Computational design of a minibinder against a PadR family regulator

The target was a PadR family transcriptional regulator from Bacillales.

Target sequence: MSEVECVVLGLLHEEYQYGYELDKAIDERNMRYWNNLSKKSIYLALQRMQGKGWVQASECRQPNFPAQIRYTLTSEGKAAFIDMVSSGLGSQELIKLAYSVPVAFLSVLPVEESMNQMLKRRDWLAAFVADIPDRSLDEDHSEPLGKRANIRLLRAHYEMELEWLDWLLSQLKKDKFDEEKGNLNG

Starting binder sequence: EPEFSPEAQELIEKFLEAADPVFDEFLDAAEASDSDEDDEEAAFRAWDQLFYQFADVFAEFDEDDPEFDEILDFFDDLADSFIRRFKRLMRQ

Co-folded model of the target and the binder:
């Protein structure tokens, strides 16, 4: 499933009609936390879906404004969107944890260097988590369930990583103390 | 500066030549507006129009072509530069 196509189709389904509206809505809905939804990817998705017959583009004029390109969802596009949401909710794919790769080989570095790099990530991540909307959003029924659910998942994911980083740093602190007590005479 | 193939260079030059009149048209419309909050939207509307003019050309590109990724990165940088220039001109 193309995430950017699904998001664009969903916003067109909600009657957004212009590329700048799509970009703005993606920001306001916090959809860029987990997905690469750049301005260029939005326009390329619109173009591809027009070629698939899922989206129509037309010129629209208003007095005292230049022509604007208006995008609308076709019946084929609506059917494709519904299929994407249905199959996506039942996905059997796992999240890829790219950070696990350097962790698997962390012993290639001196313990102090590994700790310094991991502290940089830990501090950055703590600041990121502090900016995520707090738990009061979870039950704020003035907001859509999908948004509340996604923010809750995002918060839980990175809070778990912070706890994991604290544990790993504590393991490295033990190795550093052993190293300083004369395990490393080089 | 990245070096592009002759075909990519021709596309970029045509895109830049088309950009001036579209930018001027939306700049004129934004100057007639008494709202500063519309400046970024006007720039995005200009960009929407440009992308639409070149939609068929972009549809012919192979998405797995690494030069296509470089062209898209160049256009993204250009869009950011365009928006900054647009805001500066509107703020006086």
């Amino acid at each position: 499933m193309s995430e950017v196509e699904c998001v664009v189709l969903g916003l067109l389904h909600e009657e957004y009609q212009y590329g700048y509206e799509l970009d703005k809505a993606i920001d306001e809905r916090n959809m860029r936390y987990w997905n690469n939804l750049s301005k260029k990817s939005i326009y390329l998705a619109l173009q591809r879906m027009q070629g698939k017959g899922w989206v129509q583009a037309s010129e629209c004029r208003q007095p005292n404004f230049p022509a604007q390109i208006r995008y609308t969802l076709t019946s084929e596009g609506k059917a494709a969107f519904i299929d994407m949401v249905s199959s996506g909710l039942g996905s059997q794919e796992l999240i890829k944890l790219a950070y696990s790769v350097p962790v698997a080989f962390l012993s290639v570095l001196p313990v102090e260097e590994s700790m310094n790099q991991m502290l940089k990530r830990r501090d950055w991540l703590a600041a990121f988590v502090a900016d995520i909307p707090d738990r009061s959003l979870d039950e704020d029924h003035s907001e859509p369930l999908g948004k509340r659910a996604n923010i809750r998942l995002l918060r839980a994911h990175y809070e778990m990583e912070l706890e994991w980083l604290d544990w790993l740093l504590s393991q490295l602190k033990k190795d550093k103390f052993d190293e300083e007590k004369g395990n490393l005479n080089g | 500066e990245p070096e592009f193939s002759p075909e990519a260079q021709e596309l970029i030059e045509k895109f830049l030549e088309a950009a001036d009149p579209v930018f001027d048209e939306f700049l004129d419309a934004a100057e007639a507006s008494d709202s500063d909050e519309d400046d970024e939207e006007a720039a995005f509307r200009a960009w929407d129009q440009l992308f639409y003019q070149f939609a068929d050309v972009f549809a012919e590109f192979d998405e797995d072509d690494p030069e296509f990724d470089e062209i898209l990165d160049f256009f993204d940088d250009l869009a950011d530069s365009f928006i900054r220039r647009f805001k500066r001109l509107m703020r006086q």

All structures and outcomes described here came from computation, and none was measured in the laboratory.

1. The first candidate, with tyrosine in place of Phe26, valine in place of Arg45 and glutamine in place of Leu72, underperformed the starting binder in silico. No reliable pose was obtained. Originally, Phe26 lay against target Pro66, Arg45 touched target Gln68 and hydrogen-bonded to Tyr20, and Leu72 met target Lys40 and Leu44. Any of these contacts could have suffered, and the starting binder remained the parent sequence.

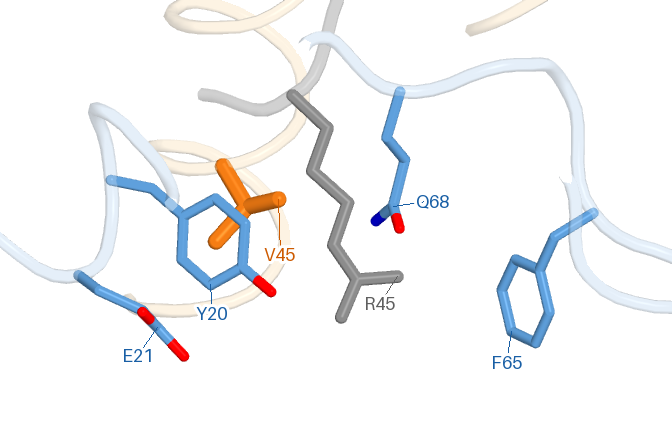
Valine (new, orange) in place of Arg45 (old, gray), overlaid on the earlier pose, with target Tyr20, Glu21, Phe65 and Gln68 in blue. Here and below, any dashes link polar atoms that lie close in one sampled model; the text counts only contacts that most of the models share.

2. Lysine in place of Phe26 gave a poorer predicted binder and was discarded. The complex could not be modelled with confidence. A flexible, charged side chain was probably a poor substitute for an aromatic ring against the nonpolar target Pro66.

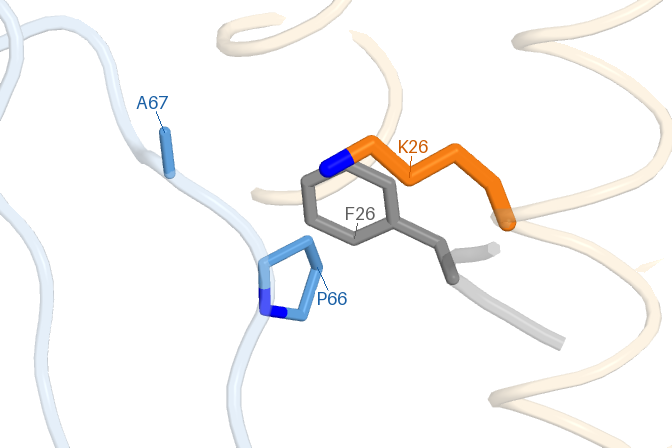
Lysine in place of Phe26, overlaid on the earlier pose, with target Pro66 and Ala67.

3. With serine in place of Ala55 and arginine in place of Asp56, the candidate ranked higher and became the parent sequence. Ala55 had made a backbone hydrogen bond to target Gln47, whereas serine rested against that residue. Position 56 had no persistent target contact before or after. Binder Glu25 and Asp76 gained salt bridges to target Arg61 and Lys40, respectively, although Arg45 lost its hydrogen bond to target Tyr20. The new charge pairs may have helped, but neither replacement could be credited alone.

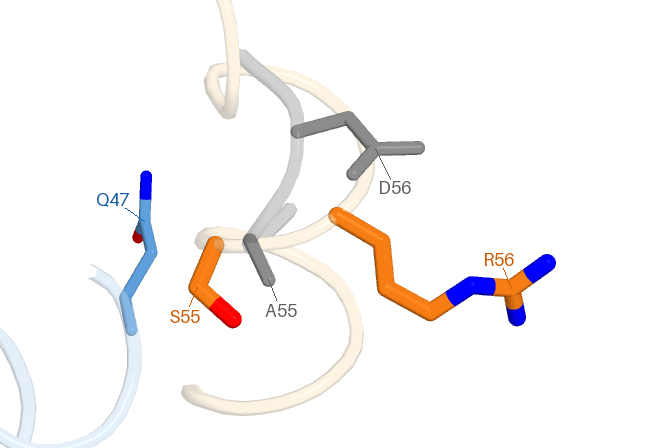
Serine in place of Ala55 and arginine in place of Asp56, with target Gln47.

4. Valine in place of both Arg45 and Phe51 lowered computed binding, and the pair was dropped. The pose was uncertain. In the parent sequence, Arg45 reached target Tyr20 and Gln68, and Phe51 covered target Tyr43 and Leu44. Valine was plausibly too short at one or both sites.

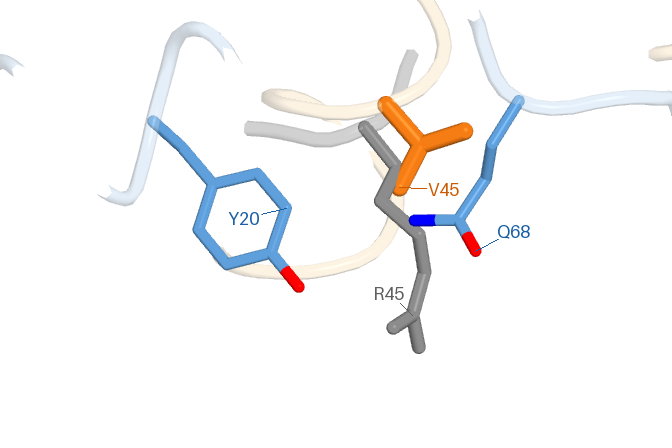
Valine in place of Arg45, with target Tyr20 and Gln68.

5. Tyrosine in place of Phe51 came out ahead in the prediction and was carried forward. The ring kept its contact with target Tyr43 but exchanged Leu44 for Lys39 and Lys40. Tyrosine may have suited this patch because its ring can lie along lysine's hydrocarbon stem while its hydroxyl tolerates charged surroundings. The gain came despite some losses, including the salt bridge from binder Glu25 to target Arg61.

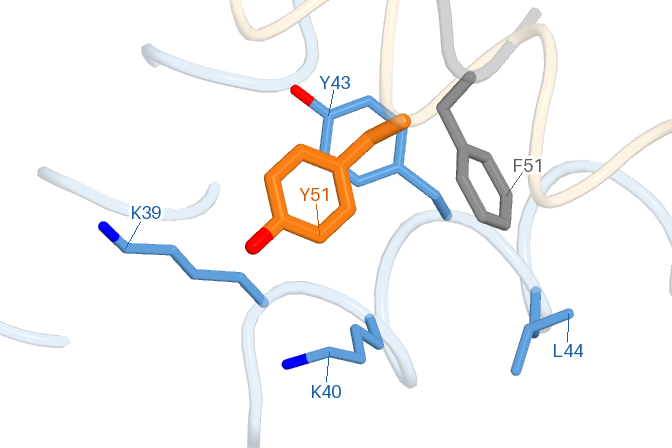
Tyrosine in place of Phe51, with target Lys39, Lys40, Tyr43 and Leu44.

6. Aspartate in place of Glu3 left the ranking essentially unchanged and was not kept. Neither acidic residue engaged the target consistently from this loop.

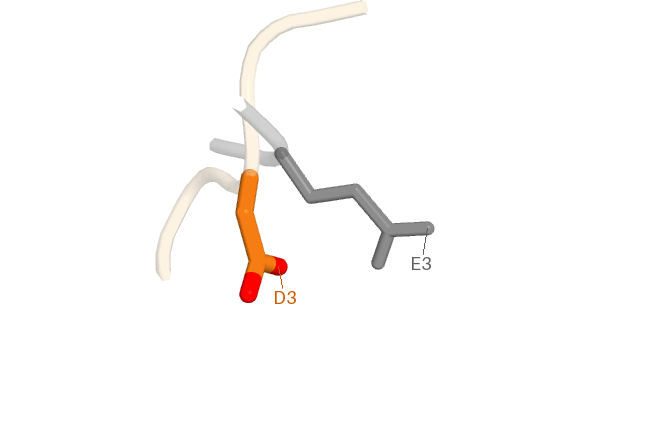
Aspartate in place of Glu3, with no target residue close enough to draw.

7. A candidate with leucine in place of Ala30 and valine in place of Leu72 performed about as well in silico as the parent sequence, which was retained. Ala30 had only grazed target Phe65, and leucine made no lasting contact. Valine still met target Lys40. Binder Glu25 recovered its salt bridge to target Arg61, while Phe26, Ala29 and Phe86 lost contacts with target Pro66 or Phe65, so gains and losses may have cancelled.

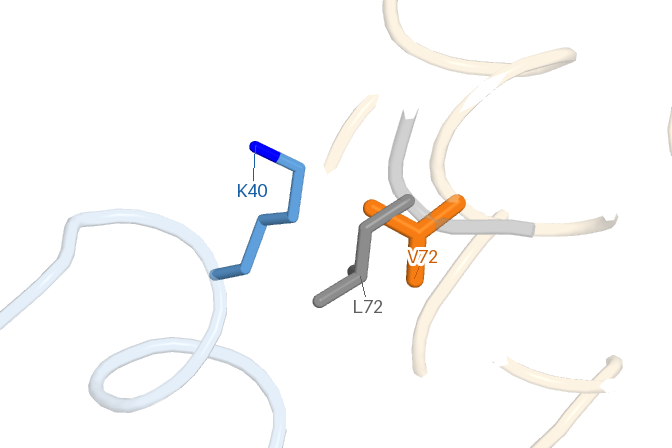
Valine in place of Leu72, with target Lys40.

8. Alanine in place of Glu17 made no appreciable difference to computed binding and was set aside. This helix position had no stable target contact with either side chain.

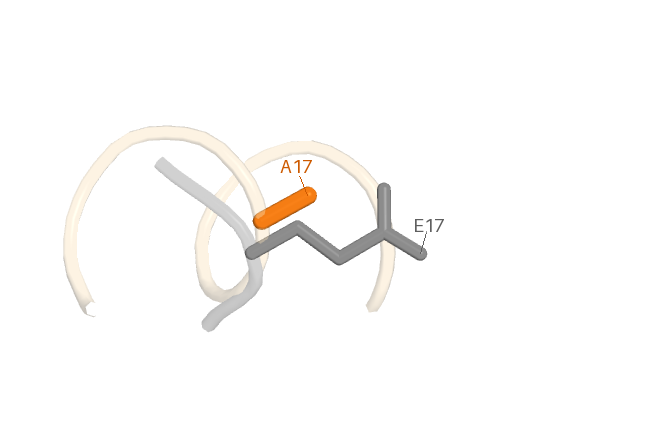
Alanine in place of Glu17, with no target residue close enough to draw.

9. With alanine in place of Leu72, computed binding went up sharply, giving a new parent sequence. Alanine still touched target Lys40, and further contacts appeared. Binder Phe54 reached target Lys40, the backbone of binder Ala59 hydrogen-bonded to target Arg48, and binder Glu63 met target Leu44. The small side chain probably let the binder settle more closely against this target helix.

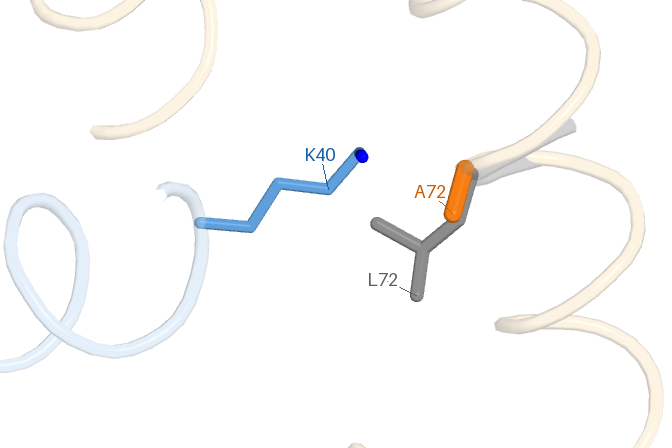
Alanine in place of Leu72, with target Lys40.

10. Glutamate in place of Asp48 ranked lower and was not adopted. Aspartate had hydrogen-bonded to target Tyr43 and the backbone of Tyr20. Glutamate bonded instead to target Gln68 and the backbone of Gly19, and binder Glu41 lost its hydrogen bond to target Tyr20. The charge was the same, so the extra length presumably moved the carboxylate to less favorable partners in this parent sequence.

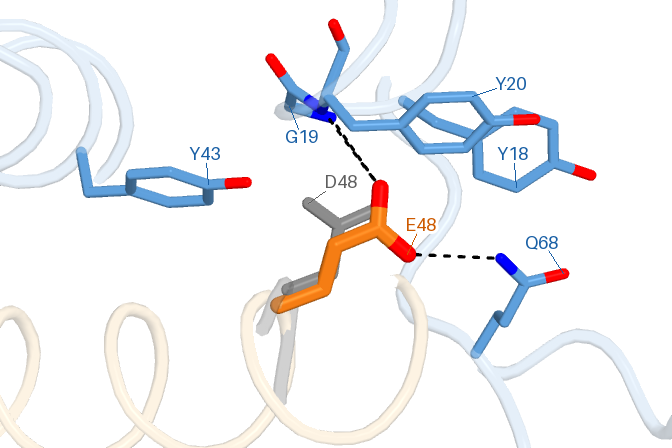
Glutamate in place of Asp48, with target Tyr18, Gly19, Tyr20, Tyr43 and Gln68.

11. The candidate with isoleucine in place of both Glu37 and Phe44, and glutamate in place of Trp47, outperformed the parent sequence in silico and succeeded it. Ile37 and Ile44 preserved contacts with target Phe65 and Tyr20, respectively. Trp47 had by then no regular target partner, whereas Glu47 formed a salt bridge with target Lys39. Binder Arg45 also reached target Phe65. Both the new charge pair and a more hydrophobic neighbor for Phe65 could have contributed, but their effects were not separated.

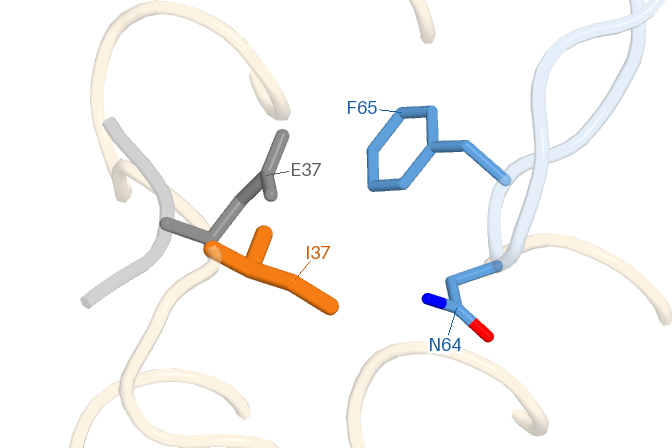
Isoleucine in place of Glu37, with target Asn64 and Phe65.

12. Leucine in place of Phe54 produced a much poorer predicted binder, and phenylalanine was kept. The ring had spanned target Lys40 and Leu44, whereas leucine only brushed Lys40. More distant contacts also disappeared, including that of binder Arg56 with target Gln47. Hydrophobicity alone seemed insufficient here without the reach and flat face of the ring.

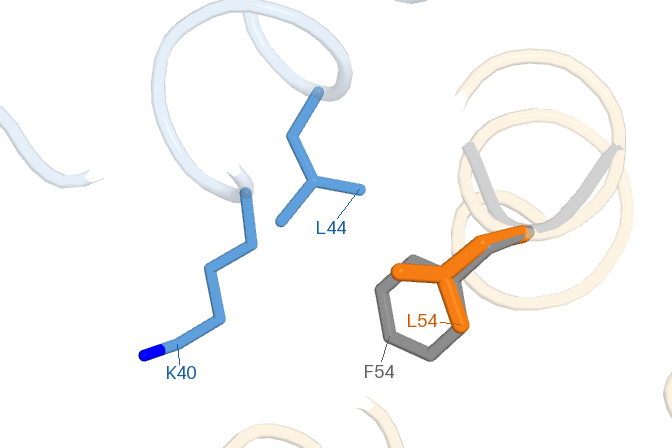
Leucine in place of Phe54, with target Lys40 and Leu44.

13. With serine in place of Glu47, arginine in place of Tyr51 and proline in place of Tyr52, the candidate came out far behind in the prediction and was discarded. No dependable pose emerged. Serine could not reproduce the salt bridge to target Lys39, and arginine introduced positive charge where Tyr51 had met target Lys39 and Lys40. Proline removed the ring that touched target Ile69 and may have distorted the binder's second helix. Their separate effects were unknown.

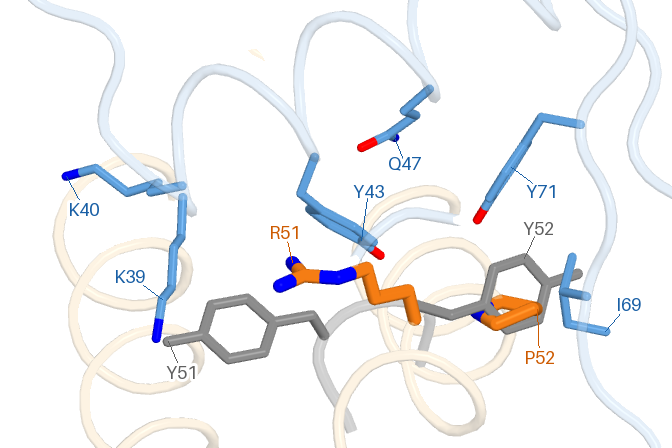
Arginine in place of Tyr51 and proline in place of Tyr52, with target Lys39, Lys40, Tyr43, Gln47, Ile69 and Tyr71.

14. Aspartate in place of Glu3, glutamate in place of Asp48 and alanine in place of Leu89 together ranked about level with the parent sequence, which was retained. Positions 3 and 89 made no sustained target contacts. Glu48 kept the hydrogen bond to the backbone of target Tyr20 and traded Tyr43 for Gln68, apparently a roughly even exchange.

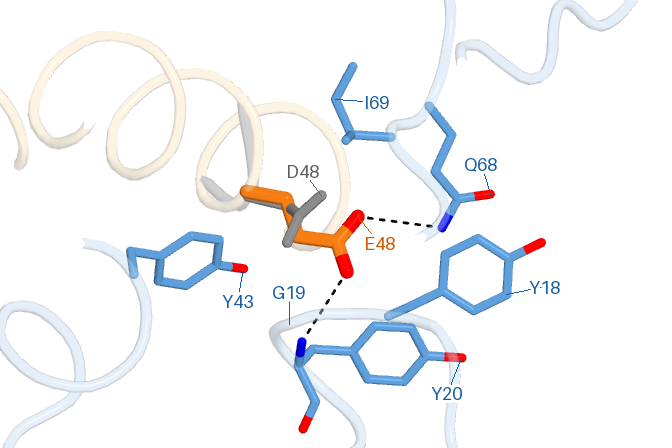
Glutamate in place of Asp48, with target Tyr18, Gly19, Tyr20, Tyr43, Gln68 and Ile69.

15. Computed binding fell steeply with asparagine in place of Tyr51, serine in place of Tyr52 and aspartate in place of Phe75, and none was kept. Asn51 still touched target Tyr43 and hydrogen-bonded to Lys40, but lost Lys39. Ser52 only skimmed target Ile69, against which tyrosine had rested. Asp75 added a salt bridge to target Lys40, which Phe75 had also contacted. The new polar bonds apparently did not compensate for the loss of the aromatic rings.

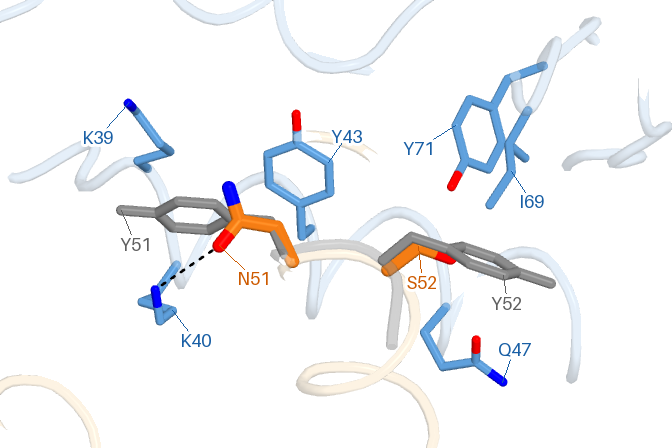
Asparagine in place of Tyr51 and serine in place of Tyr52, with target Lys39, Lys40, Tyr43, Gln47, Ile69 and Tyr71.

16. Glutamate in place of Asp48, now alone, left computed binding about the same, and aspartate stayed. Glutamate again exchanged a hydrogen bond to target Tyr43 for one to Gln68. Unlike in candidate 10, it held the bond to the backbone of target Tyr20, which may explain why it was tolerated in this parent sequence.

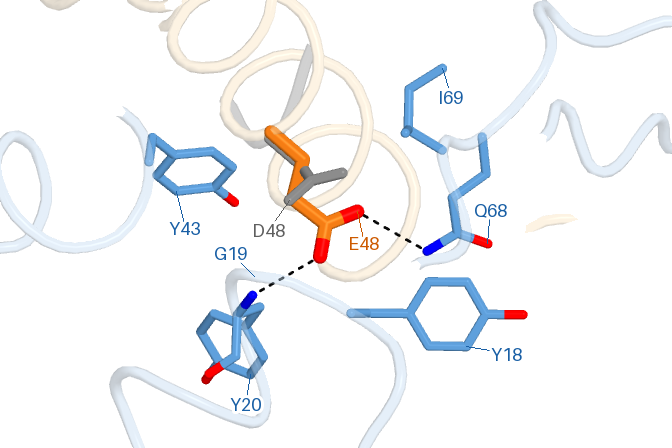
Glutamate in place of Asp48, with target Tyr18, Gly19, Tyr20, Tyr43, Gln68 and Ile69.

17. With valine in place of Ala42 and glutamine in place of Tyr52, the candidate underperformed in silico and was not adopted. Valine maintained contact with target Phe65, while glutamine still touched target Ile69 and added a hydrogen bond to Tyr71. However, binder Phe26 lost target Phe65, and binder Asp48 lost its bond to the backbone of target Tyr20. These indirect losses may have outweighed the gain, though neither replacement was tested alone.

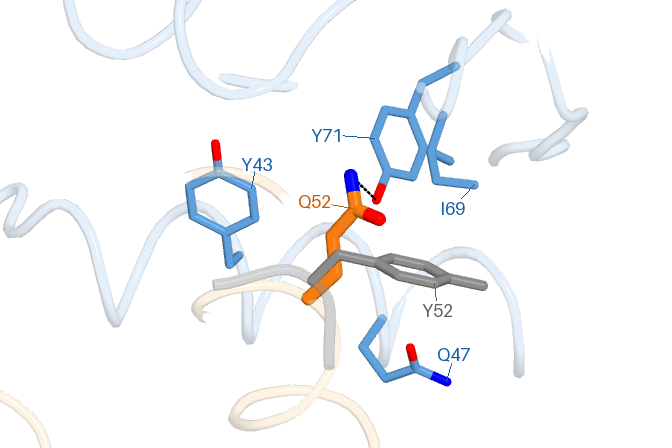
Glutamine in place of Tyr52, with target Tyr43, Gln47, Ile69 and Tyr71.

Candidate 11 was the best overall, with a confidently modelled interface and far better predicted binding than the starting binder. It carried Ile37, Ile44, Glu47, Tyr51, Ser55, Arg56 and Ala72.

Final binder sequence: EPEFSPEAQELIEKFLEAADPVFDEFLDAAEASDSDIDDEEAAIRAEDQLYYQFSRVFAEFDEDDPEFDEIADFFDDLADSFIRRFKRLMRQ

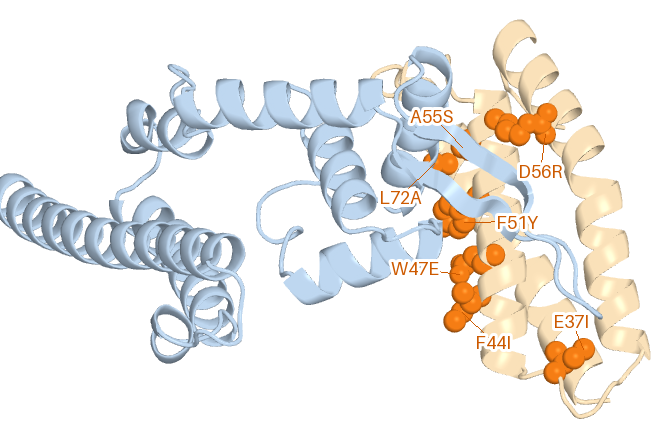
The final complex, with the target in pale blue, the binder in pale orange and side chains that differ from the start as orange spheres.

The predictions favored a binder that covered target Lys39, Lys40, Tyr43 and Leu44 with aromatic rings, namely tyrosine at position 51 and phenylalanine at 54, together with a small alanine at 72. Single replacements supported these choices, as they did Phe26 beside target Pro66. Acidic binder residues bordered this patch, with Glu47, Asp76 and Glu63 paired with target Lys39, Lys40 and Arg48, respectively. At position 48, the predictions favored a carboxylate bonded to the backbone of target Tyr20, and aspartate did this more consistently than glutamate.

Support was less direct for binder Ile37 against target Phe65, Ile44 against Tyr20, Arg45 against Gln68, Tyr52 against Ile69, Phe75 against Lys40, and Ser55 and Arg56 against Gln47, because these positions changed only in combination. The predictions disfavored lysine at 26, leucine at 54, and combinations that removed Arg45, Tyr51 or Tyr52, even when new polar bonds formed.